# Changing a minibinder against bacterial dTTP/UTP pyrophosphatase

The target is a bacterial dTTP/UTP pyrophosphatase, or possibly one domain of it: METMILASKSPRRKEILEMLAWNFEVCSQETEEIFEEGKSIEENMQKIALEKAKAVVNLHPNSLILSCDTMVVVENTILGKPKNKKEAKAMLQALSGKHSYVYSAVALLDRKRDLEETFVEKTKIYFYQMSEKEIDDYIATGEPMDKAGAYAIQGKASAFIEKIEGDYWNVVGLPISRVYQKLKEWGYL

The starting minibinder has this sequence: QVERSYLYLAIYLASVLESGKYADNAYVKAKRFIKILEASGDDSEEVQETIRELKEQVAKYEASQ

Here is the predicted structure of the unmutated complex.
């Protein structure tokens, strides 16, 4: 099989693929990431993931292309990466003692085989109550600032996560088990 | 009193509307949160200031469209 193209600059997604020893190259192009009013979060994310994959297909017309878009959602509100410590604090305070969802939309595209698949993996995350001091100390580590929702399950916020319902790797950044199963179904593995 | 997670989300939404990546999505949610906070009946300075800030950012967003 030709080399897979990861259409994402995410270091975490790169690390997940490397963990499986898959042969891949990174190639991504900027896309608009526009949310359409009247469509669900899931529908919008599938569209965005597919647009990311399509943005590189002409550069790699004979390759399998994998793209992914990940969002943290609490009370049906999307939490992006915090711009500053004030935003990070508001996010963590909103998560404290609540549950949130991590959605990842995956697009798999192989133009040569005329194959196109998108899917959304949804994982529920339960947070313990966090004191203001605990939140401030966590922000001071710097870890929140490049993370959607201001937290990373693999990091120092692990102390505040009670449990998850769903795929752990989805929370990290890529629902690799569903990706693996789809590639197996398509005969790549 | 208003549910604290809604107050904190409203603070976040005001920040996103000011200069955030998902401002269009935040705009829709911000209008709903203003109604939620107003309906709560919470007259505390913290909640009332948040309502004022969120309304200001909503108005700025609308003017920029």
């Amino acid at each position: 099989m030709e080399t897979m193209i990861l259409a994402s600059k995410s270091p975490r997604r790169k690390e997940i693929l490397e963990m499986l020893a898959w042969n891949f190259e990174v190639c991504s192009q900027e896309t608009e990431e526009i949310f359409e009013e009247g469509k669900s979060i899931e529908e919008n994310m599938q569209k965005i993931a597919l647009e990311k994959a399509k943005a590189v297909v002409n550069l790699h017309p004979n390759s399998l292309i994998l793209s992914c878009d990940t969002m943290v959602v609490v009370e049906n509100t999307i939490l992006g990466k915090p711009k500053n410590k004030k935003e990070a604090k508001a996010m963590l305070q909103a998560l404290s003692g609540k549950h949130s969802y991590v959605y990842s939309a995956v697009a798999l595209l192989d133009r040569k085989r005329d194959l196109e698949e998108t899917f959304v993996e949804k994982t529920k995350i339960y947070f313990y109550q966090m004191s203001e001091k605990e939140i401030d100390d966590y922000i001071a580590t710097g870890e929140p600032m490049d993370k959607a929702g201001a937290y990373a399950i693999q990091g120092k916020a692990s102390a505040f996560i009670e449990k998850i319902e769903g795929d752990y790797w989805n929370v990290v950044g890529l629902p690799i088990s569903r990706v693996y199963q789809k590639l197996k179904e398509w005969g790549y593995l | 009193q208003v549910e604290r997670s809604y107050l904190y989300l409203a603070i976040y939404l005001a920040s996103v509307l000011e200069s955030g990546k998902y401002a269009d999505n935040a705009y829709v949610k911000a209008k709903r949160f203003i109604k939620i906070l107003e309906a709560s009946g919470d007259d505390s300075e913290e909640v009332q200031e948040t309502i004022r800030e969120l309304k200001e950012q909503v108005a700025k967003y609308e003017a920029s469209q």

All structures and binding effects described here are predicted by computation, and none has been measured.

Candidate 1. Changing D to P at position 24, in a binder loop, is predicted to improve binding. The aspartate has no consistent partner, whereas the proline grazes target F35 and E37, and the neighboring binder N25 comes to rest against target I78. Proline may help by stiffening the loop, and it also removes a negative charge near a target glutamate. This candidate becomes the best design so far.

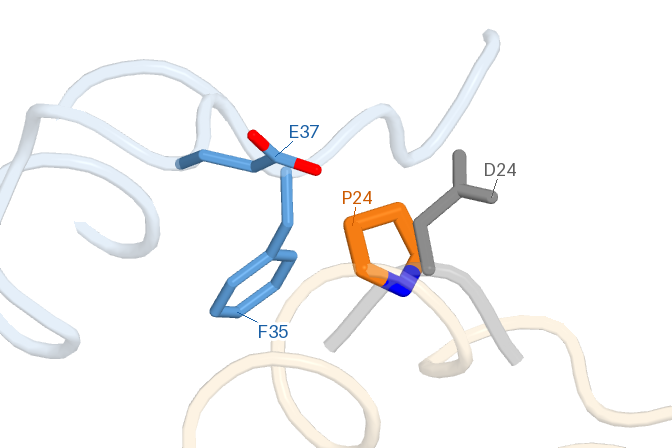
D to P at position 24, with the old side chain in gray, the new one in orange, and target F35 and E37 in blue. Only one of the repeated predictions is pictured each time, with dashes for its possible hydrogen bonds; only those that persist from model to model count as bonds in the text.

Candidate 2. Two changes, Y to F at position 12 and N to V at position 25, are together predicted to impair binding severely. Binder Y12, in the first helix, lies against target T77, L79, E87 and M91 and hydrogen bonds to the backbone of I78 and G80. Binder N25 also touches target I78. The candidate cannot be placed reliably on the target. Both replacements remove polar groups, which may matter, but neither can be blamed alone. Both are dropped.

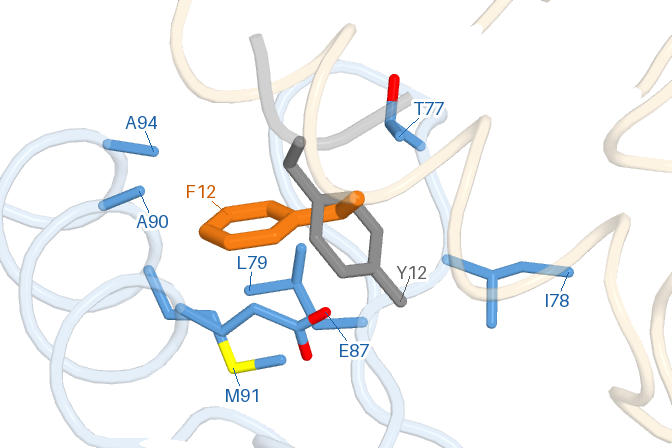
Y to F at position 12, with target T77, I78, L79, E87, A90, M91 and A94.

Candidate 3. With E to I at position 3, the design comes out behind in the prediction. This glutamate, in the loop before the binder's first helix, forms a salt bridge with target K98. Isoleucine has no charge to offer the lysine and finds no lasting contact of its own, which probably explains the loss. The binder keeps E3.

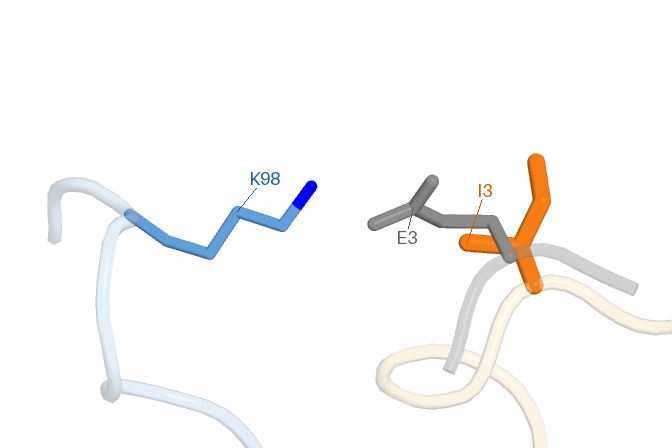
E to I at position 3, shown with target K98.

Candidate 4. For S to D at position 5, in the first helix, the predicted effect is strongly negative. The serine rests against target K98. Aspartate keeps that contact and adds a salt bridge, but it also sits near the negative charge of target E75. Meanwhile, binder E3 loses its own bridge to target K98, and binder Y6 loses contact with target E75. The new charge pair seems to cost more than it brings, so S5 stays.

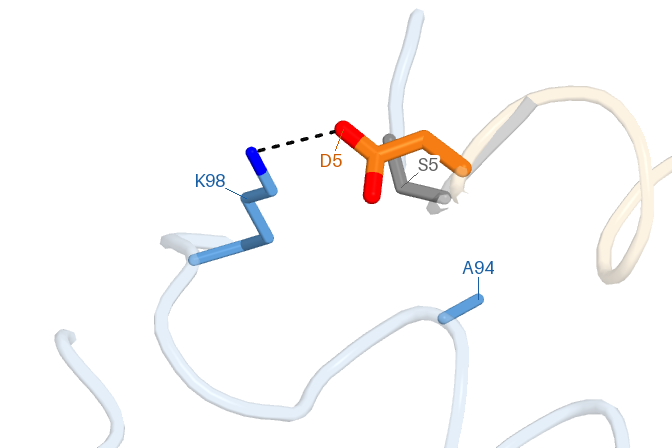
S to D at position 5, beside target A94 and K98.

Candidate 5. The change of L to Y at position 13 is predicted to diminish binding sharply. The leucine extends from the first helix to meet target T77. With tyrosine there is no trustworthy model of the complex to inspect, but one plausible reading is that the space suits an aliphatic side chain better than a larger ring with a polar tip. The change is discarded.

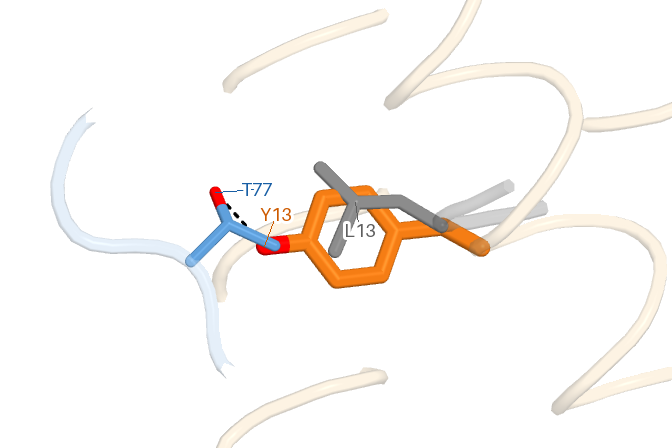
L to Y at position 13, next to target T77.

Candidate 6. In the binder's second helix, F to L at position 33 is predicted to be harmful. The phenylalanine only brushes target T77, and leucine makes no persistent contact. Binder P24 gains contact with target F35, while binder S5 loses it with target K98. These small shifts explain little, though the ring may help support the binder's own fold. F33 is retained.

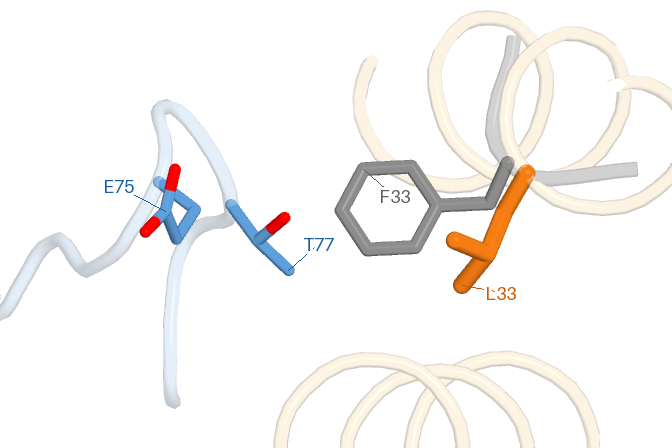
F to L at position 33, with target E75 and T77.

Candidate 7. Combining L to V at position 9 with Y to V at position 22 puts the design far behind in the prediction. Binder L9, in the first helix, nestles against target V74, E75 and A94, while binder Y22 reaches from the loop to target F35, M71 and I78. No dependable bound arrangement emerges with the valines. They may be too short for these surfaces, but their effects cannot be separated. Neither is kept.

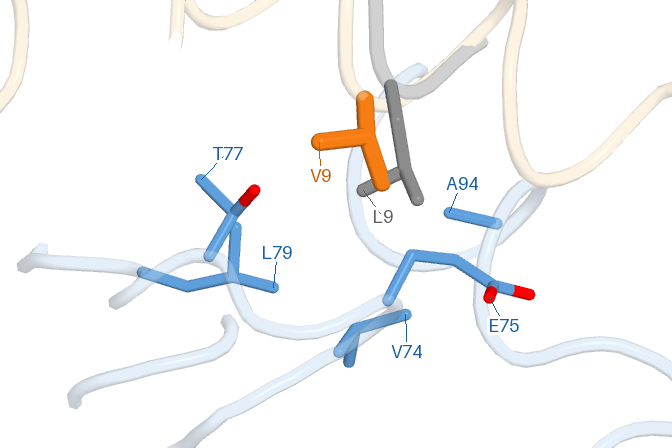
L to V at position 9, among target V74, E75, T77, L79 and A94.

Candidate 8. Changing L to I at position 7 is predicted to impair binding. Neither side chain at this first-helix position stays in contact with the target, although binder S5 loses its contact with target K98. The cause is probably indirect: isoleucine branches close to the backbone and generally suits a helix less well than leucine. L7 remains.

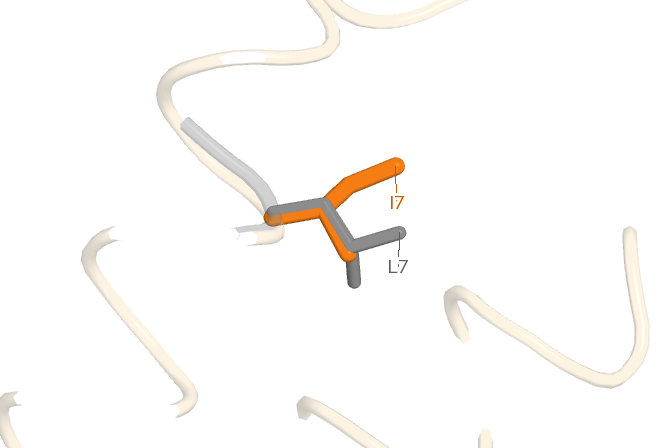
L to I at position 7, with no target residue near enough to draw.

Candidate 9. The predicted effect of Y to E at position 8 is very negative. This first-helix tyrosine lies against Q93 and A94 on a target helix, and the glutamate version has no reliable placement. A broad ring can cover such a surface, whereas a carboxylate is costly to take out of water without a positive partner, which may account for the result. The binder keeps Y8.

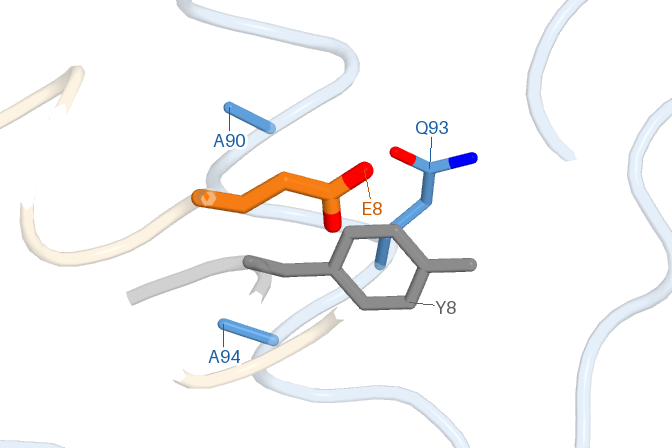
Y to E at position 8, facing target A90, Q93 and A94.

Candidate 10. Further along the first helix, S to H at position 15 is predicted to diminish binding greatly. The serine touches and hydrogen bonds to target E87, and its backbone bonds to target K83. Histidine preserves the interactions with E87 but not the bond to K83. That difference may not explain so large an effect, and the ring's bulk could also be a poor fit. S15 stays.

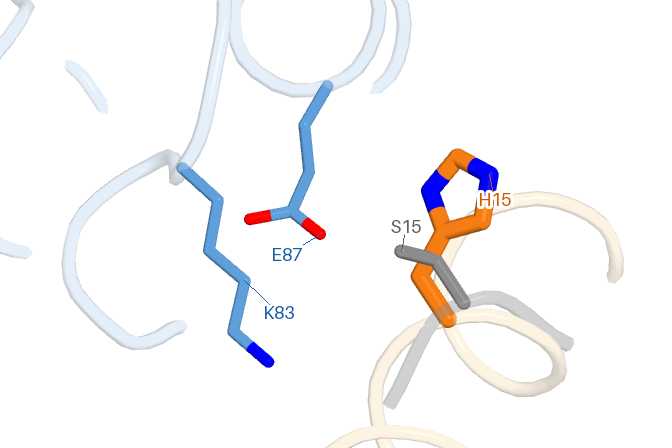
S to H at position 15, with target K83 and E87.

Candidate 11. With L to H at position 13, the design comes out far behind in the prediction. Leucine's contact with target T77 gives way to a complex too uncertain to interpret, as it does with tyrosine. Both replacements are flat rings with polar atoms, suggesting that this site prefers leucine's shape and nonpolar character. L13 is kept.

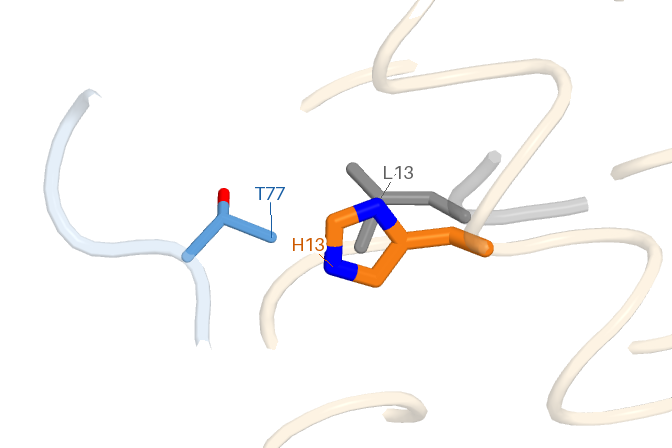
L to H at position 13, beside target T77.

Candidate 12. In the binder loop, K to R at position 21 is predicted to boost binding substantially. The lysine forms a salt bridge with target E33. Arginine pairs with target E87 instead and lies along target K83, despite their like charges. Binder Y22 gains a hydrogen bond to the backbone of target F35, which binder P24 now also rests against. In exchange, binder Y12 gives up target T77 and its bond to the I78 backbone, and binder S15 loses its backbone bond to target K83. Arginine's longer reach and broad charged end may favor a better overall seating. This is now the best design so far.

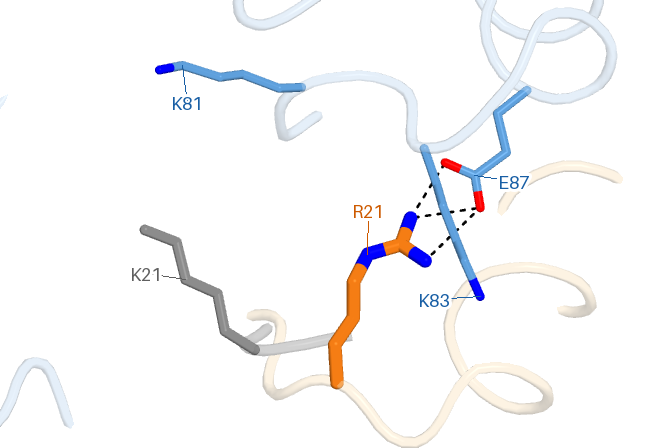
K to R at position 21, with the old binder overlaid on the new pose beside target K81, K83 and E87.

Candidate 13. The pair of Y to H at position 6 and K to Q at position 29 comes out ahead in the prediction. In the first helix, histidine touches target E75 as tyrosine does. In the second, glutamine keeps lysine's contacts with target N76 and T77 but hydrogen bonds to T77 instead of the E75 backbone. Binder R32 now bonds to that backbone and forms a salt bridge with target E75, and binder N25 bonds to the backbone of target I78. This polar network may explain the gain, though neither change can take sole credit. Both join the best design so far.

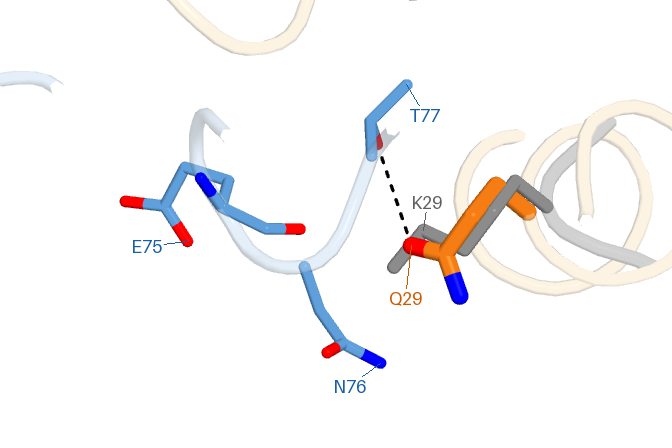
K to Q at position 29, with target E75, N76 and T77.

Candidate 14. Making Y to I at position 8 together with L to G at position 9 is predicted to be very harmful. Binder Y8 covers target A90, Q93 and A94, and binder L9 meets target V74, E75 and A94. Without them, no convincing complex is obtained. Lost nonpolar surface is a likely cause, and glycine may also loosen the helix, but each change's share is unknown. Both are dropped.

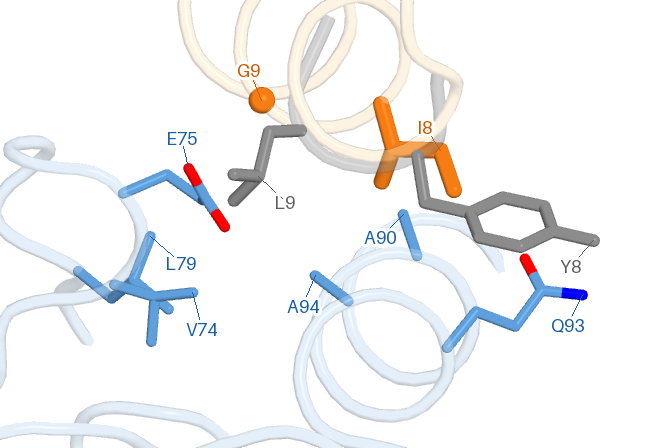
Y to I at position 8 and L to G at position 9, with target V74, E75, L79, A90, Q93 and A94.

Candidate 15. Changing Y to E at position 27 is predicted to be harmless, leaving binding about the same. This second-helix tyrosine only skims target E37, and glutamate has no regular partner, consistent with a position at the rim of the interface. Binder Q29 loses its hydrogen bond to target T77, which suggests that this bond is dispensable. With no clear gain, the change is not carried forward.

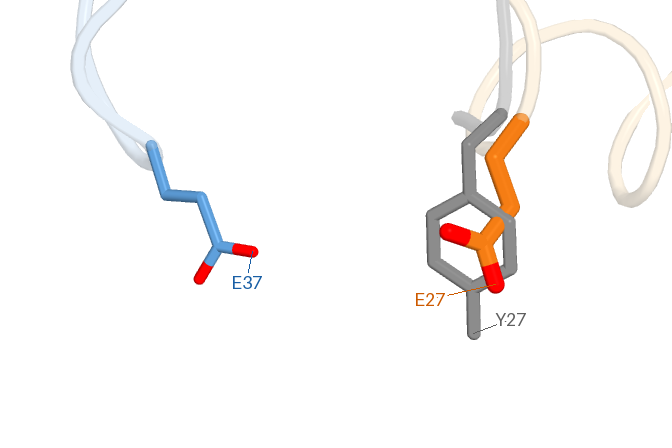
Y to E at position 27, near target E37.

Candidate 16. The change of Y to N at position 12 is predicted to impair binding greatly. Asparagine still touches target L79 and M91, but lacks tyrosine's contact with target E87 and its hydrogen bond to the G80 backbone. Among other shifts, binder R21 leaves target K83 and gains salt bridges with target E33 and D69, without making up the loss. The site appears to need tyrosine's long reach as well as a polar group. Y12 stays.

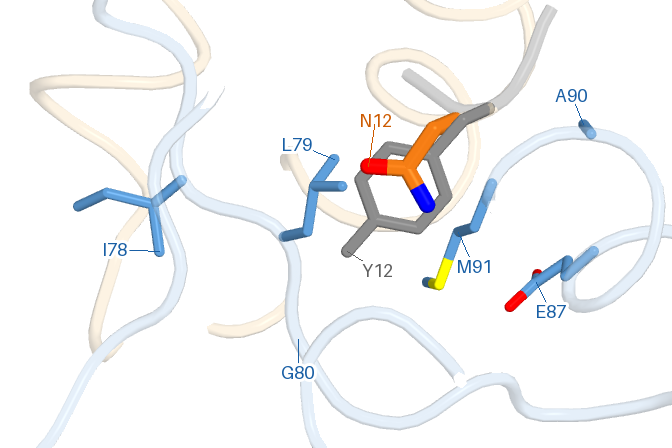
Y to N at position 12, among target I78, L79, G80, E87, A90 and M91.

Candidate 17. For S to V at position 19, near the end of the first helix, the predicted effect is negative. Neither residue holds a contact with the target in this setting. Elsewhere, binder Y12 regains target T77 and the I78 backbone, binder H6 trades packing for a hydrogen bond at target E75, and binder R21 parts from target K83. These mixed shifts give no clear explanation. S19 is retained.

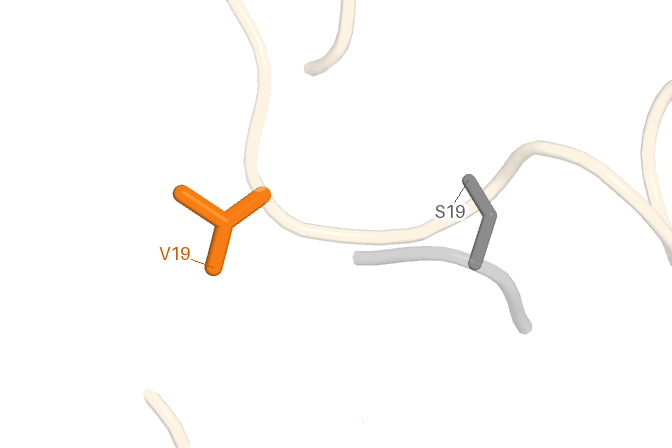
S to V at position 19, with the old binder overlaid on the new pose and no target residue near enough to draw.

Candidate 18. Back in the loop, P to A at position 24 is predicted to diminish binding. Proline rests against target F35, while alanine meets both F35 and E37. Binder L9 and Y12 gain contact with target T77, but binder Y8 loses target A90 and binder R21 loses target K83. Since proline outperforms both aspartate and uncharged alanine, its benefit probably involves loop shape and goes beyond removing a charge. P24 stays.

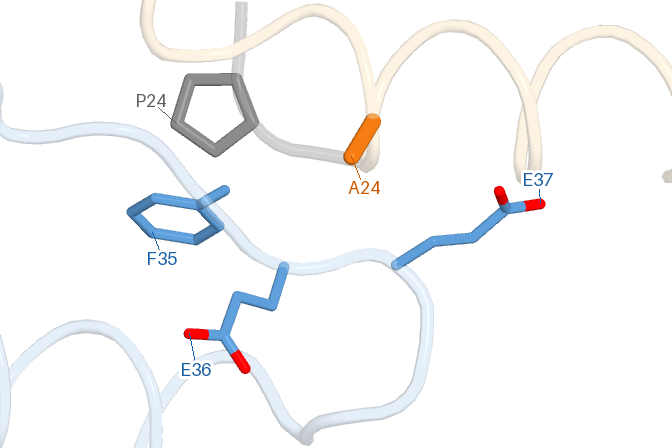
P to A at position 24, with the old binder overlaid on the new pose beside target F35, E36 and E37.

The best design overall is candidate 13, which comes out far ahead of the starting design in the prediction and has a confidently modelled interface. It carries Y to H at position 6, K to R at position 21, D to P at position 24 and K to Q at position 29.

Its sequence is: QVERSHLYLAIYLASVLESGRYAPNAYVQAKRFIKILEASGDDSEEVQETIRELKEQVAKYEASQ

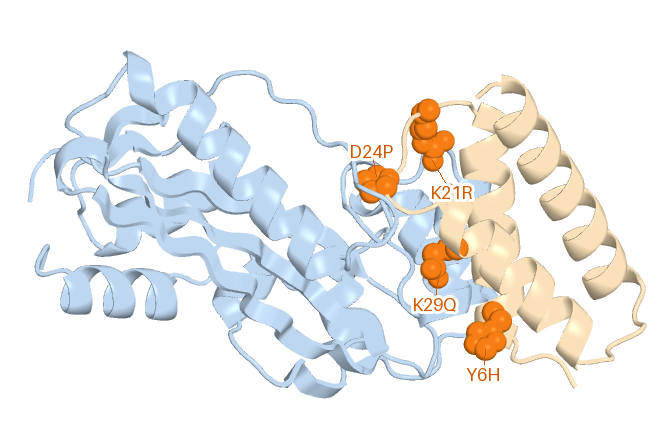
The whole final complex, with the target in pale blue, the binder in pale orange and the side chains that differ from the start as orange spheres.

Against this target, the predictions favor a first helix with a broad, mostly nonpolar face. Binder Y8 covers target A90, Q93 and A94, binder L9 meets target V74, E75 and A94, and binder L13 rests on target T77. Binder Y12 combines contact with target L79, E87 and M91 with a hydrogen bond to the G80 backbone. The case for L9 is less direct, since it is only changed alongside other residues. Around this face, the predictions favor small serines at binder positions 5 and 15, and a glutamate at position 3 to pair with target K98.

In the binder loop, they favor arginine at position 21, reaching target E87, and proline at position 24, beside target F35. Binder Y22 bonds to the target backbone nearby, while the polar side chains of binder N25, Q29 and R32 engage the target loop from E75 to I78. Binder Q29 and H6 are supported only as a pair, and position 27 tolerates glutamate.

The predictions argue against shrinking the large side chains of the first helix, placing polar rings at binder positions 13 or 15, and adding negative charge at positions 5 or 8. They also favor keeping binder L7, S19 and F33, where changes are predicted to be harmful even though these residues have little or no contact with the target.